The target is a CZB domain-containing protein from a Polyangiaceae bacterium, and the sequence below may be only one domain of it. CZB domains are bacterial domains known for binding zinc.

Target sequence: MKVDDAIAAHSKWKQRLKAYVDGSSKEKLSCDVVGKDDQCDLGRWLHSNDAKKLGAKAAELIPAHAEFHRCAADIVRCADHGKKAEAESKLAMGKDFSVVSAKVVTMLSALRAIMP

The site combines helices and loops. Its helical part includes D5, A6, A8, A9, K12, W13, V33, V34, D41, L42, R44 and W45; its loops include M1, K26 to S30, K36 and D38 to C40. A binder therefore meets lysines and an arginine, some acids, and a greasy patch around L29, V33 and V34.

The binder is a nanobody, numbered sequentially along its chain rather than by an antibody scheme. The structures and the binding effects described here are all computed; they are plausible, but nobody has measured them.

Starting binder sequence: QVQLVESGGGSVQAGGSLRLSCAASGNTLSDYAIGWFRQAPGKEREGVAALSSGGEYTYYADSVKGRFTVSLDNAKNTVYLQMNSLKPEDTALYYCAADEPGFDSNLLVYNPDYYWGQGTQVTVSA

Structure prediction before any mutation:
Amino acid sequence: MKVDDAIAAHSKWKQRLKAYVDGSSKEKLSCDVVGKDDQCDLGRWLHSNDAKKLGAKAAELIPAHAEFHRCAADIVRCADHGKKAEAESKLAMGKDFSVVSAKVVTMLSALRAIMP
Amino acid sequence: QVQLVESGGGSVQAGGSLRLSCAASGNTLSDYAIGWFRQAPGKEREGVAALSSGGEYTYYADSVKGRFTVSLDNAKNTVYLQMNSLKPEDTALYYCAADEPGFDSNLLVYNPDYYWGQGTQVTVSA
Repeated sequence: MKVDDAIAAHSKWKQRLKAYVDGSSKEKLSCDVVGKDDQCDLGRWLHSNDAKKLGAKAAELIPAHAEFHRCAADIVRCADHGKKAEAESKLAMGKDFSVVSAKVVTMLSALRAIMP
Repeated sequence: QVQLVESGGGSVQAGGSLRLSCAASGNTLSDYAIGWFRQAPGKEREGVAALSSGGEYTYYADSVKGRFTVSLDNAKNTVYLQMNSLKPEDTALYYCAADEPGFDSNLLVYNPDYYWGQGTQVTVSA
């Protein structure tokens, strides 16, 4: 797993969600798929033997990454049910998704320091 | 840019099997995340199977899990979609798609900015 690729992929999610909420996105997001933390390479890697060998730093990332996906899925669900204002609020700086996204990126950066 | 060519489509009876191929020239497919999409008449294009960069992880839509298998042959620079236990609802135009190297994209999500092939028709009769 390349940590910089995982950071890049997860950092793009805020822009993807903004475009989805405002209706300019051509992506077809599903809250059921988005909410699954094992539908991305980072999620698959976190449950691998290689990640387990890295100890607590990798283990702590598992619940933060799961929360990232839950928050993203909740925003998609709000947008799909016509709750645009609620989706925008959850996406705003200092709120649900933005907080957990920053946490995941910070934890990935710390993990990069102990990976080969 | 990567250029993709699908092949292997055709007509088959329900319960049958087909193997689709997605070949590229000039680019190494293992550097890309690769996805298979399908579009039935009157429906939007949907992701059915995907392969991460380097072929490390596979992803499947629930509707095809256990029936479809995506794989990469590095020597032939070709990605395959093995489709077993085919149903009439699998009838569609099937496309392969690639995303920029180095991105952790789940190519079950449609995006018009992927590199797209021209598609190959699969028809499953009852």

In the starting model, CDR2 of the binder lies over target residues Q39 to W45, while CDR3 reaches K12 and the loop from K26 to L29. Framework residues E44 and D62 form salt bridges with target K28 and K36. This binder is the first "current lead"; an edit joins the lead only when the mutant is predicted to improve on it.

What happens if a bare CDR3 position gains a large aromatic ring? The edit is G102Y. In the current lead, binder G102 makes only slight contact with target D5.

Prediction: the edit is tolerated, with binding about level, and the current lead stays as it is. Y102 grazes target K12 instead of D5. The added ring probably brings little because it finds no substantial surface to rest on.

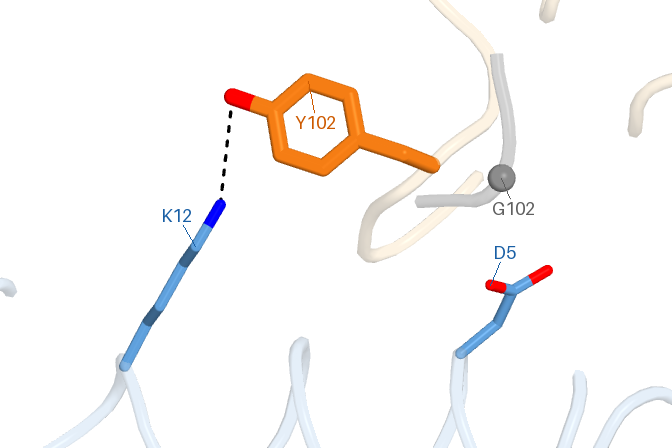
Close-up of G102Y with target residues D5 and K12; the old side chain is gray, the new one orange and the target's residues blue. Throughout, dashed lines are the polar contacts of just the one model drawn; the discussion ignores those that don't recur across predictions.

Can a positive charge replace an aromatic ring in the middle of CDR2? The edit is Y57R. Binder Y57 lies against target D41, R44 and W45, so its ring meets an acid, a base and another aromatic.

Prediction: the mutant is less likely to bind, by the model, and Y57 is retained. No reliable placement emerges for R57, so its new contacts can't be read. A likely reason is the loss of the aromatic surface, with arginine also bringing a positive charge towards R44.

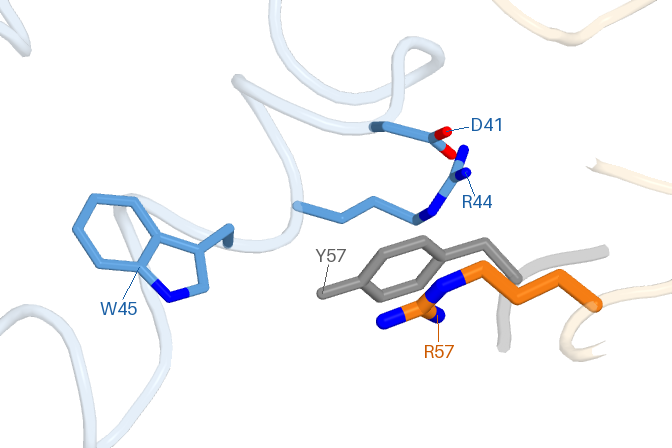
Close-up of Y57R with target residues D41, R44 and W45.

How much of the tyrosine at position 59 is needed? The edit is Y59S, which keeps a hydroxyl but removes the ring. In CDR2, binder Y59 packs against target Q39, C40 and R44, and its side chain hydrogen-bonds to D41 and to the backbone of C40 and D41.

Prediction: this edit is expected to diminish binding, so the current lead is unchanged. The model gives S59 no trustworthy pose. Serine is polar but small, and probably cannot replace the surface that the ring covers.

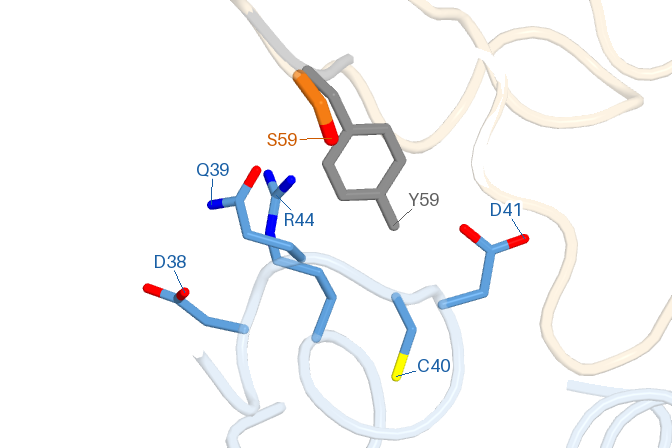
Close-up of Y59S, laid onto the earlier design's pose, with target residues D38, Q39, C40, D41 and R44.

Would a compact greasy side chain serve at position 57? The edit is Y57V, again starting from the tyrosine that packs on target D41, R44 and W45.

Prediction: affinity decreases, and Y57 stays in the current lead. As with arginine, the new side chain has no dependable modelled position. Valine is hydrophobic but much smaller than tyrosine and not aromatic, which may leave target R44 and W45 poorly covered.

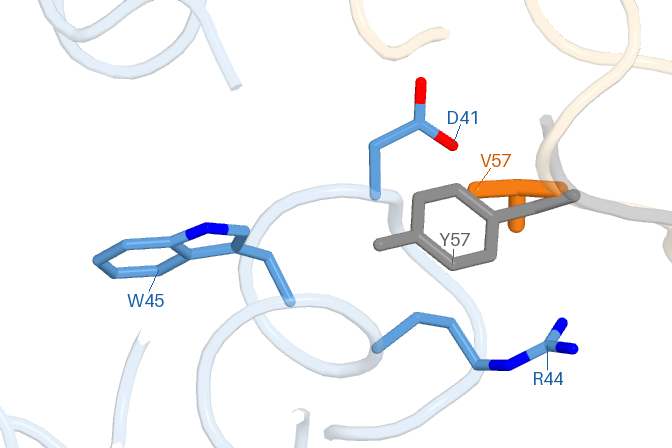
Close-up of Y57V, laid onto the earlier design's pose, with target residues D41, R44 and W45.

What does a rigid residue do at position 102? The edit is G102P, at the CDR3 glycine that only brushes target D5.

Prediction: the edit is advantageous, and P102 is carried forward into the current lead. It packs on target A8, and its backbone hydrogen-bonds to K12. Proline offers more nonpolar surface than glycine and is less flexible, which plausibly suits a spot beside a small alanine.

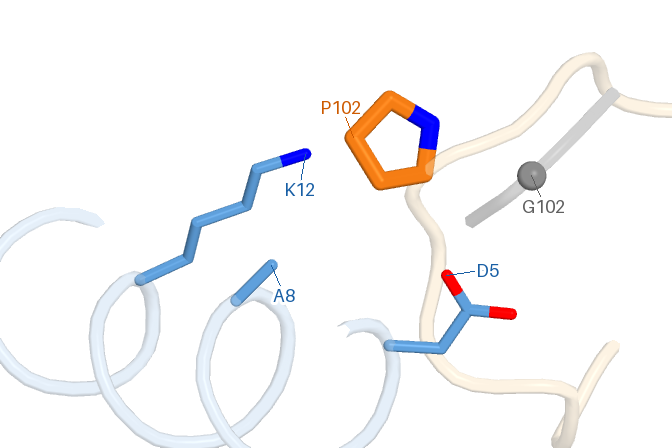
Close-up of G102P, the old binder laid onto the new pose, with target residues D5, A8 and K12.

Does it help to add an acid in CDR2 while trimming a proline in CDR3? The edits are T58D/P112A. Binder T58 reaches target R44 through a backbone hydrogen bond, and P112 packs on K26.

Prediction: the double mutant is more likely to bind, by the model, and both edits enter the current lead. D58 keeps the backbone hydrogen bond and adds a salt bridge with target R44, while A112 has only slight contact with K26. The backbone hydrogen bond from P102 to K12 disappears. Opposite charges at D58 and R44 offer a sensible explanation, but the edits arrive together, so their separate effects are unknown.

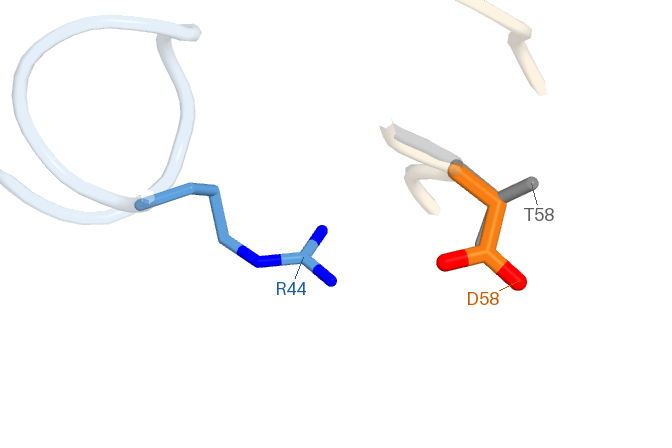
Close-up of T58D with target residue R44.

If serine is too small at position 59, what about a bulkier, greasy residue? The edit is Y59I. The tyrosine still packs on target Q39, C40 and R44 and hydrogen-bonds to D41 and the backbone of C40 and D41.

Prediction: the edit is strongly damaging, and Y59 remains. No confident placement of I59 is available. Isoleucine has bulk, but its side chain cannot form hydrogen bonds, a probable handicap where the tyrosine makes several.

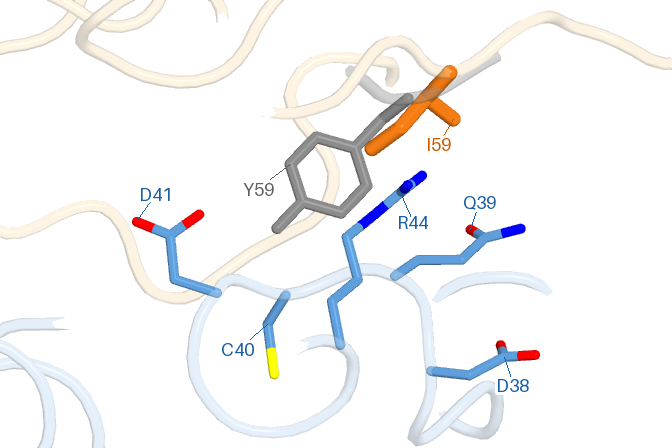
Close-up of Y59I with target residues D38, Q39, C40, D41 and R44.

Can a longer hydrophobic side chain do more at position 109? The edit is V109M in CDR3. In the current lead, binder V109 packs on target L29 alone.

Prediction: affinity increases, and M109 is carried forward. Methionine still packs on target L29 and now also covers S30, V33 and V34. Its greater length and flexibility probably let it bury more of this mostly greasy patch.

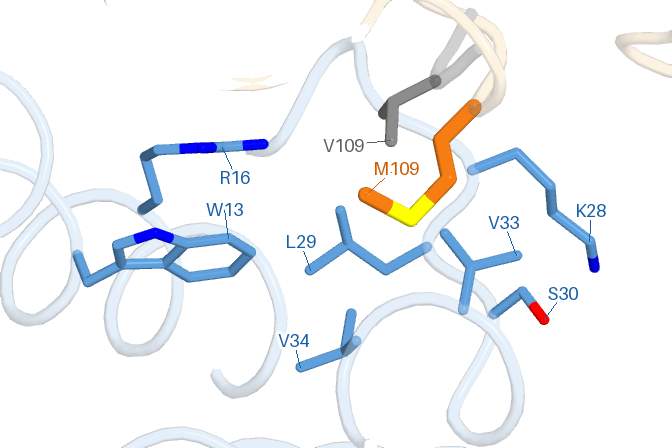
Close-up of V109M with target residues W13, R16, K28, L29, S30, V33 and V34.

Does a small hydroxyl matter at position 112? The edit is A112S. Binder A112, also in CDR3, shares a backbone-to-backbone hydrogen bond with target K26.

Prediction: the edit makes no clear difference, and A112 stays. S112 keeps the same backbone hydrogen bond and shows no new contact. Since the connection runs through the backbone, a change between two small side chains would be expected to matter little.

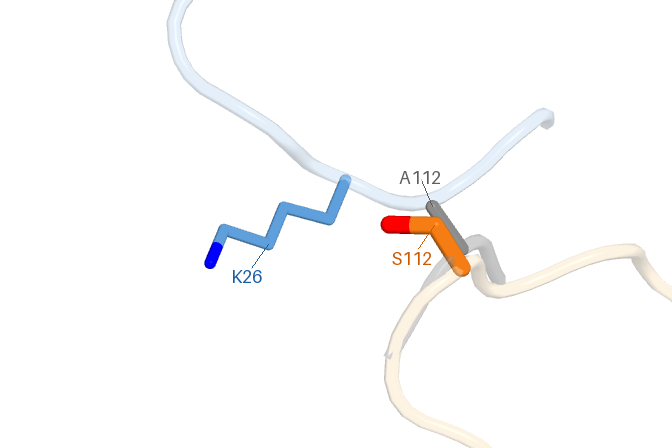
Close-up of A112S with target residue K26.

What if two tyrosines, one in CDR2 and one in CDR3, are replaced together? The edits are Y59A/Y110M. Binder Y59 has the packing and hydrogen bonds already described, while Y110 packs on target K28 and shares a backbone-to-backbone hydrogen bond with it.

Prediction: binding is sharply diminished, and neither edit is kept. Neither new residue has a reliable pose. Alanine removes both the ring and the hydroxyl of Y59, which fits the losses seen there with serine and isoleucine, but this pair cannot show how much Y110M contributes.

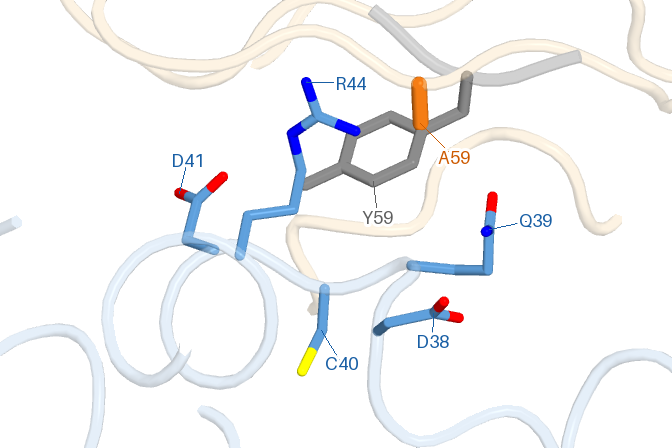
Close-up of Y59A with target residues D38, Q39, C40, D41 and R44.

Can a small polar side chain stand in for the tyrosine at position 110? The edit is Y110N, tested alone. Binder Y110 both packs on target K28 and pairs with it through the backbone.

Prediction: the mutant is far less likely to bind, by the model, so Y110 stays. N110 makes only marginal contact with target E27 and K28, the backbone hydrogen bond is lost, and M109 no longer packs on S30. Asparagine lacks the broad aromatic face that probably rests along the lysine.

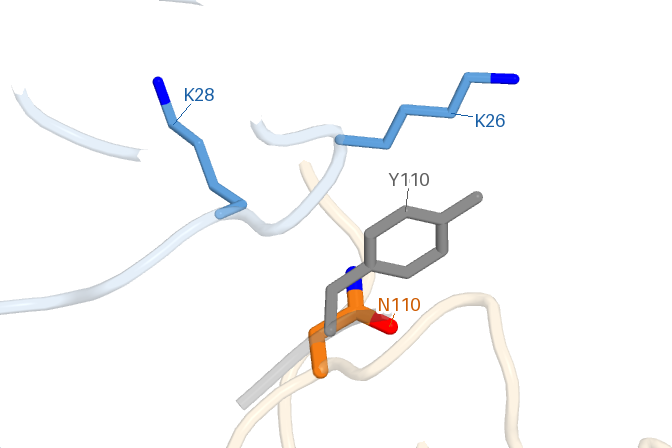
Close-up of Y110N with target residues K26 and K28.

And if the aromatic character at position 110 is kept? The edit is Y110W, replacing the same tyrosine and its packing and backbone pairing with target K28.

Prediction: the edit is tolerated, with affinity essentially unchanged, and the current lead keeps Y110. W110 preserves both the packing on target K28 and the backbone hydrogen bond. Another large aromatic seems able to fill the role without adding to it.

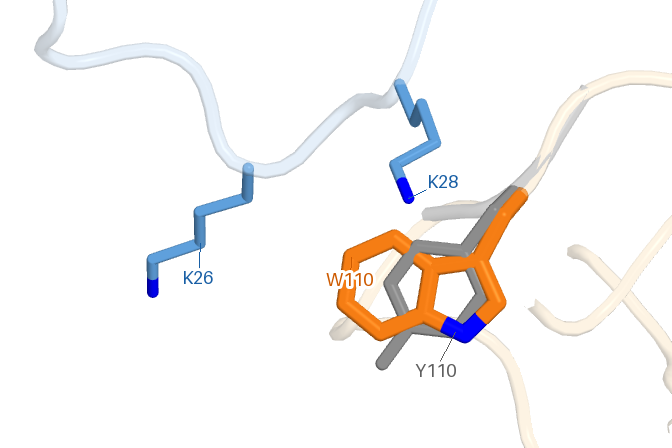
Close-up of Y110W with target residues K26 and K28.

Could an acid at position 57 exploit the nearby arginine? The edit is Y57D. In the current lead, binder Y57 packs on target D41 and R44.

Prediction: the edit is severely damaging, and Y57 is retained. D57 has no confident pose, so any pairing with target R44 remains unsupported. Aspartate loses the ring, as arginine and valine do, and its negative charge may also be unwelcome near D41.

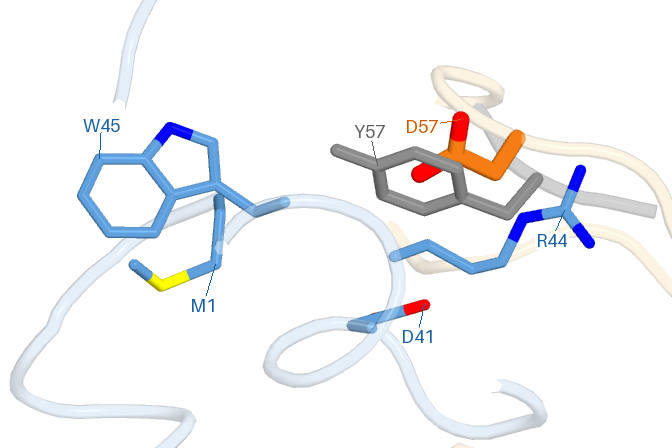
Close-up of Y57D with target residues M1, D41, R44 and W45.

What does removing a negative charge do at position 104? The edit is D104Q in CDR3. Binder D104 packs on target A6, A9 and D41, and its side chain hydrogen-bonds to the backbone of L42.

Prediction: binding is roughly unaffected, and D104 stays. Q104 packs on target M1, D5, A6 and D41 but loses the hydrogen bond to L42. The longer, neutral side chain may make up in new packing what it gives up in that bond.

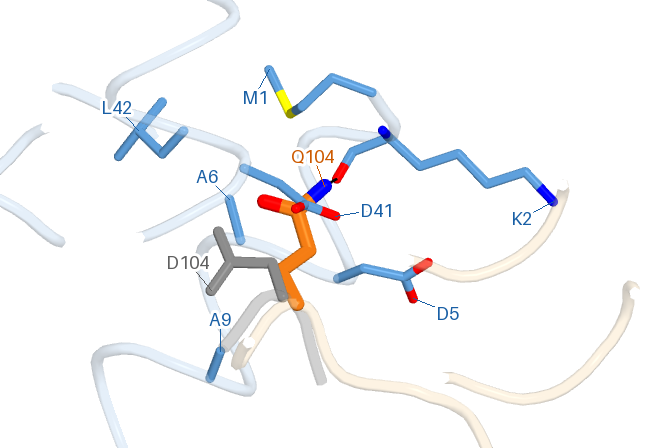
Close-up of D104Q with target residues M1, K2, D5, A6, A9, D41 and L42.

Is there room for an aromatic ring at position 108? The edit is L108F, also in CDR3. Binder L108 makes only slight contact with target Q39.

Prediction: binding is greatly diminished, and L108 remains. F108 has no lasting contact with the target, and the whole pose shifts. S105 gains a hydrogen bond to target D41, L107 packs on W13 and Y110 on V33, but M109 loses L29, S30 and V33. The bulkier ring probably disturbs the loop, and the new contacts do not appear to compensate.

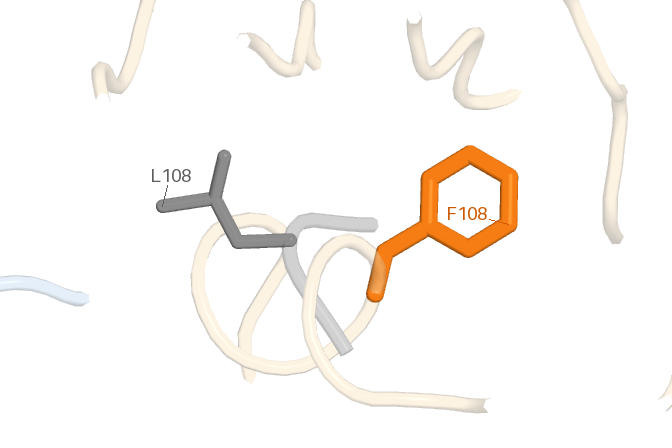
Close-up of L108F, the old binder laid onto the new pose, with no target residue close enough to be drawn.

The best design overall is the current lead with T58D, G102P, V109M and P112A. It is predicted to bind far better than the starting binder, and its modelled interface is confident.

Final binder sequence: QVQLVESGGGSVQAGGSLRLSCAASGNTLSDYAIGWFRQAPGKEREGVAALSSGGEYDYYADSVKGRFTVSLDNAKNTVYLQMNSLKPEDTALYYCAADEPPFDSNLLMYNADYYWGQGTQVTVSA

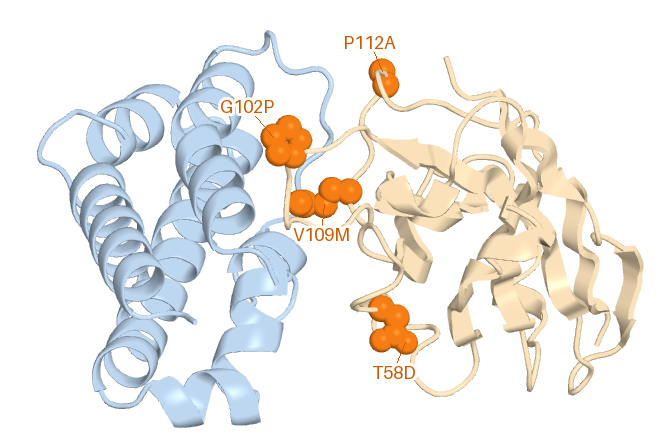
The whole final complex, with the target pale blue, the binder pale orange and the side chains that differ from the start shown as orange spheres.

What does this target want from a binder? The predictions favor a CDR2 built around two tyrosines. At 57, arginine, valine and aspartate all do worse, so a large aromatic against target D41 and R44 looks valuable. At 59, serine and isoleucine each fail alone, which favors a residue with both a ring and a hydrogen-bonding group. Between them, an acid at 58 suits target R44, though its benefit is not separated from that of P112A.

In CDR3, the predictions favor a long, flexible hydrophobic residue at 109, over target L29, S30, V33 and V34, and a large aromatic at 110, beside K28. Tyrosine and tryptophan do equally well at 110, while asparagine does not. Proline is preferred at 102; the small residues alanine and serine are equivalent at 112; and 104 accepts either aspartate or glutamine. Acids at binder positions 44 and 62 pair with target K28 and K36 in the final and starting models respectively and throughout look worth keeping, although no edit tests them.

The main things to avoid are shrinking the tyrosines at 57, 59 and 110, and adding bulk at 108, where a residue with little contact of its own still seems to help hold the loop in place.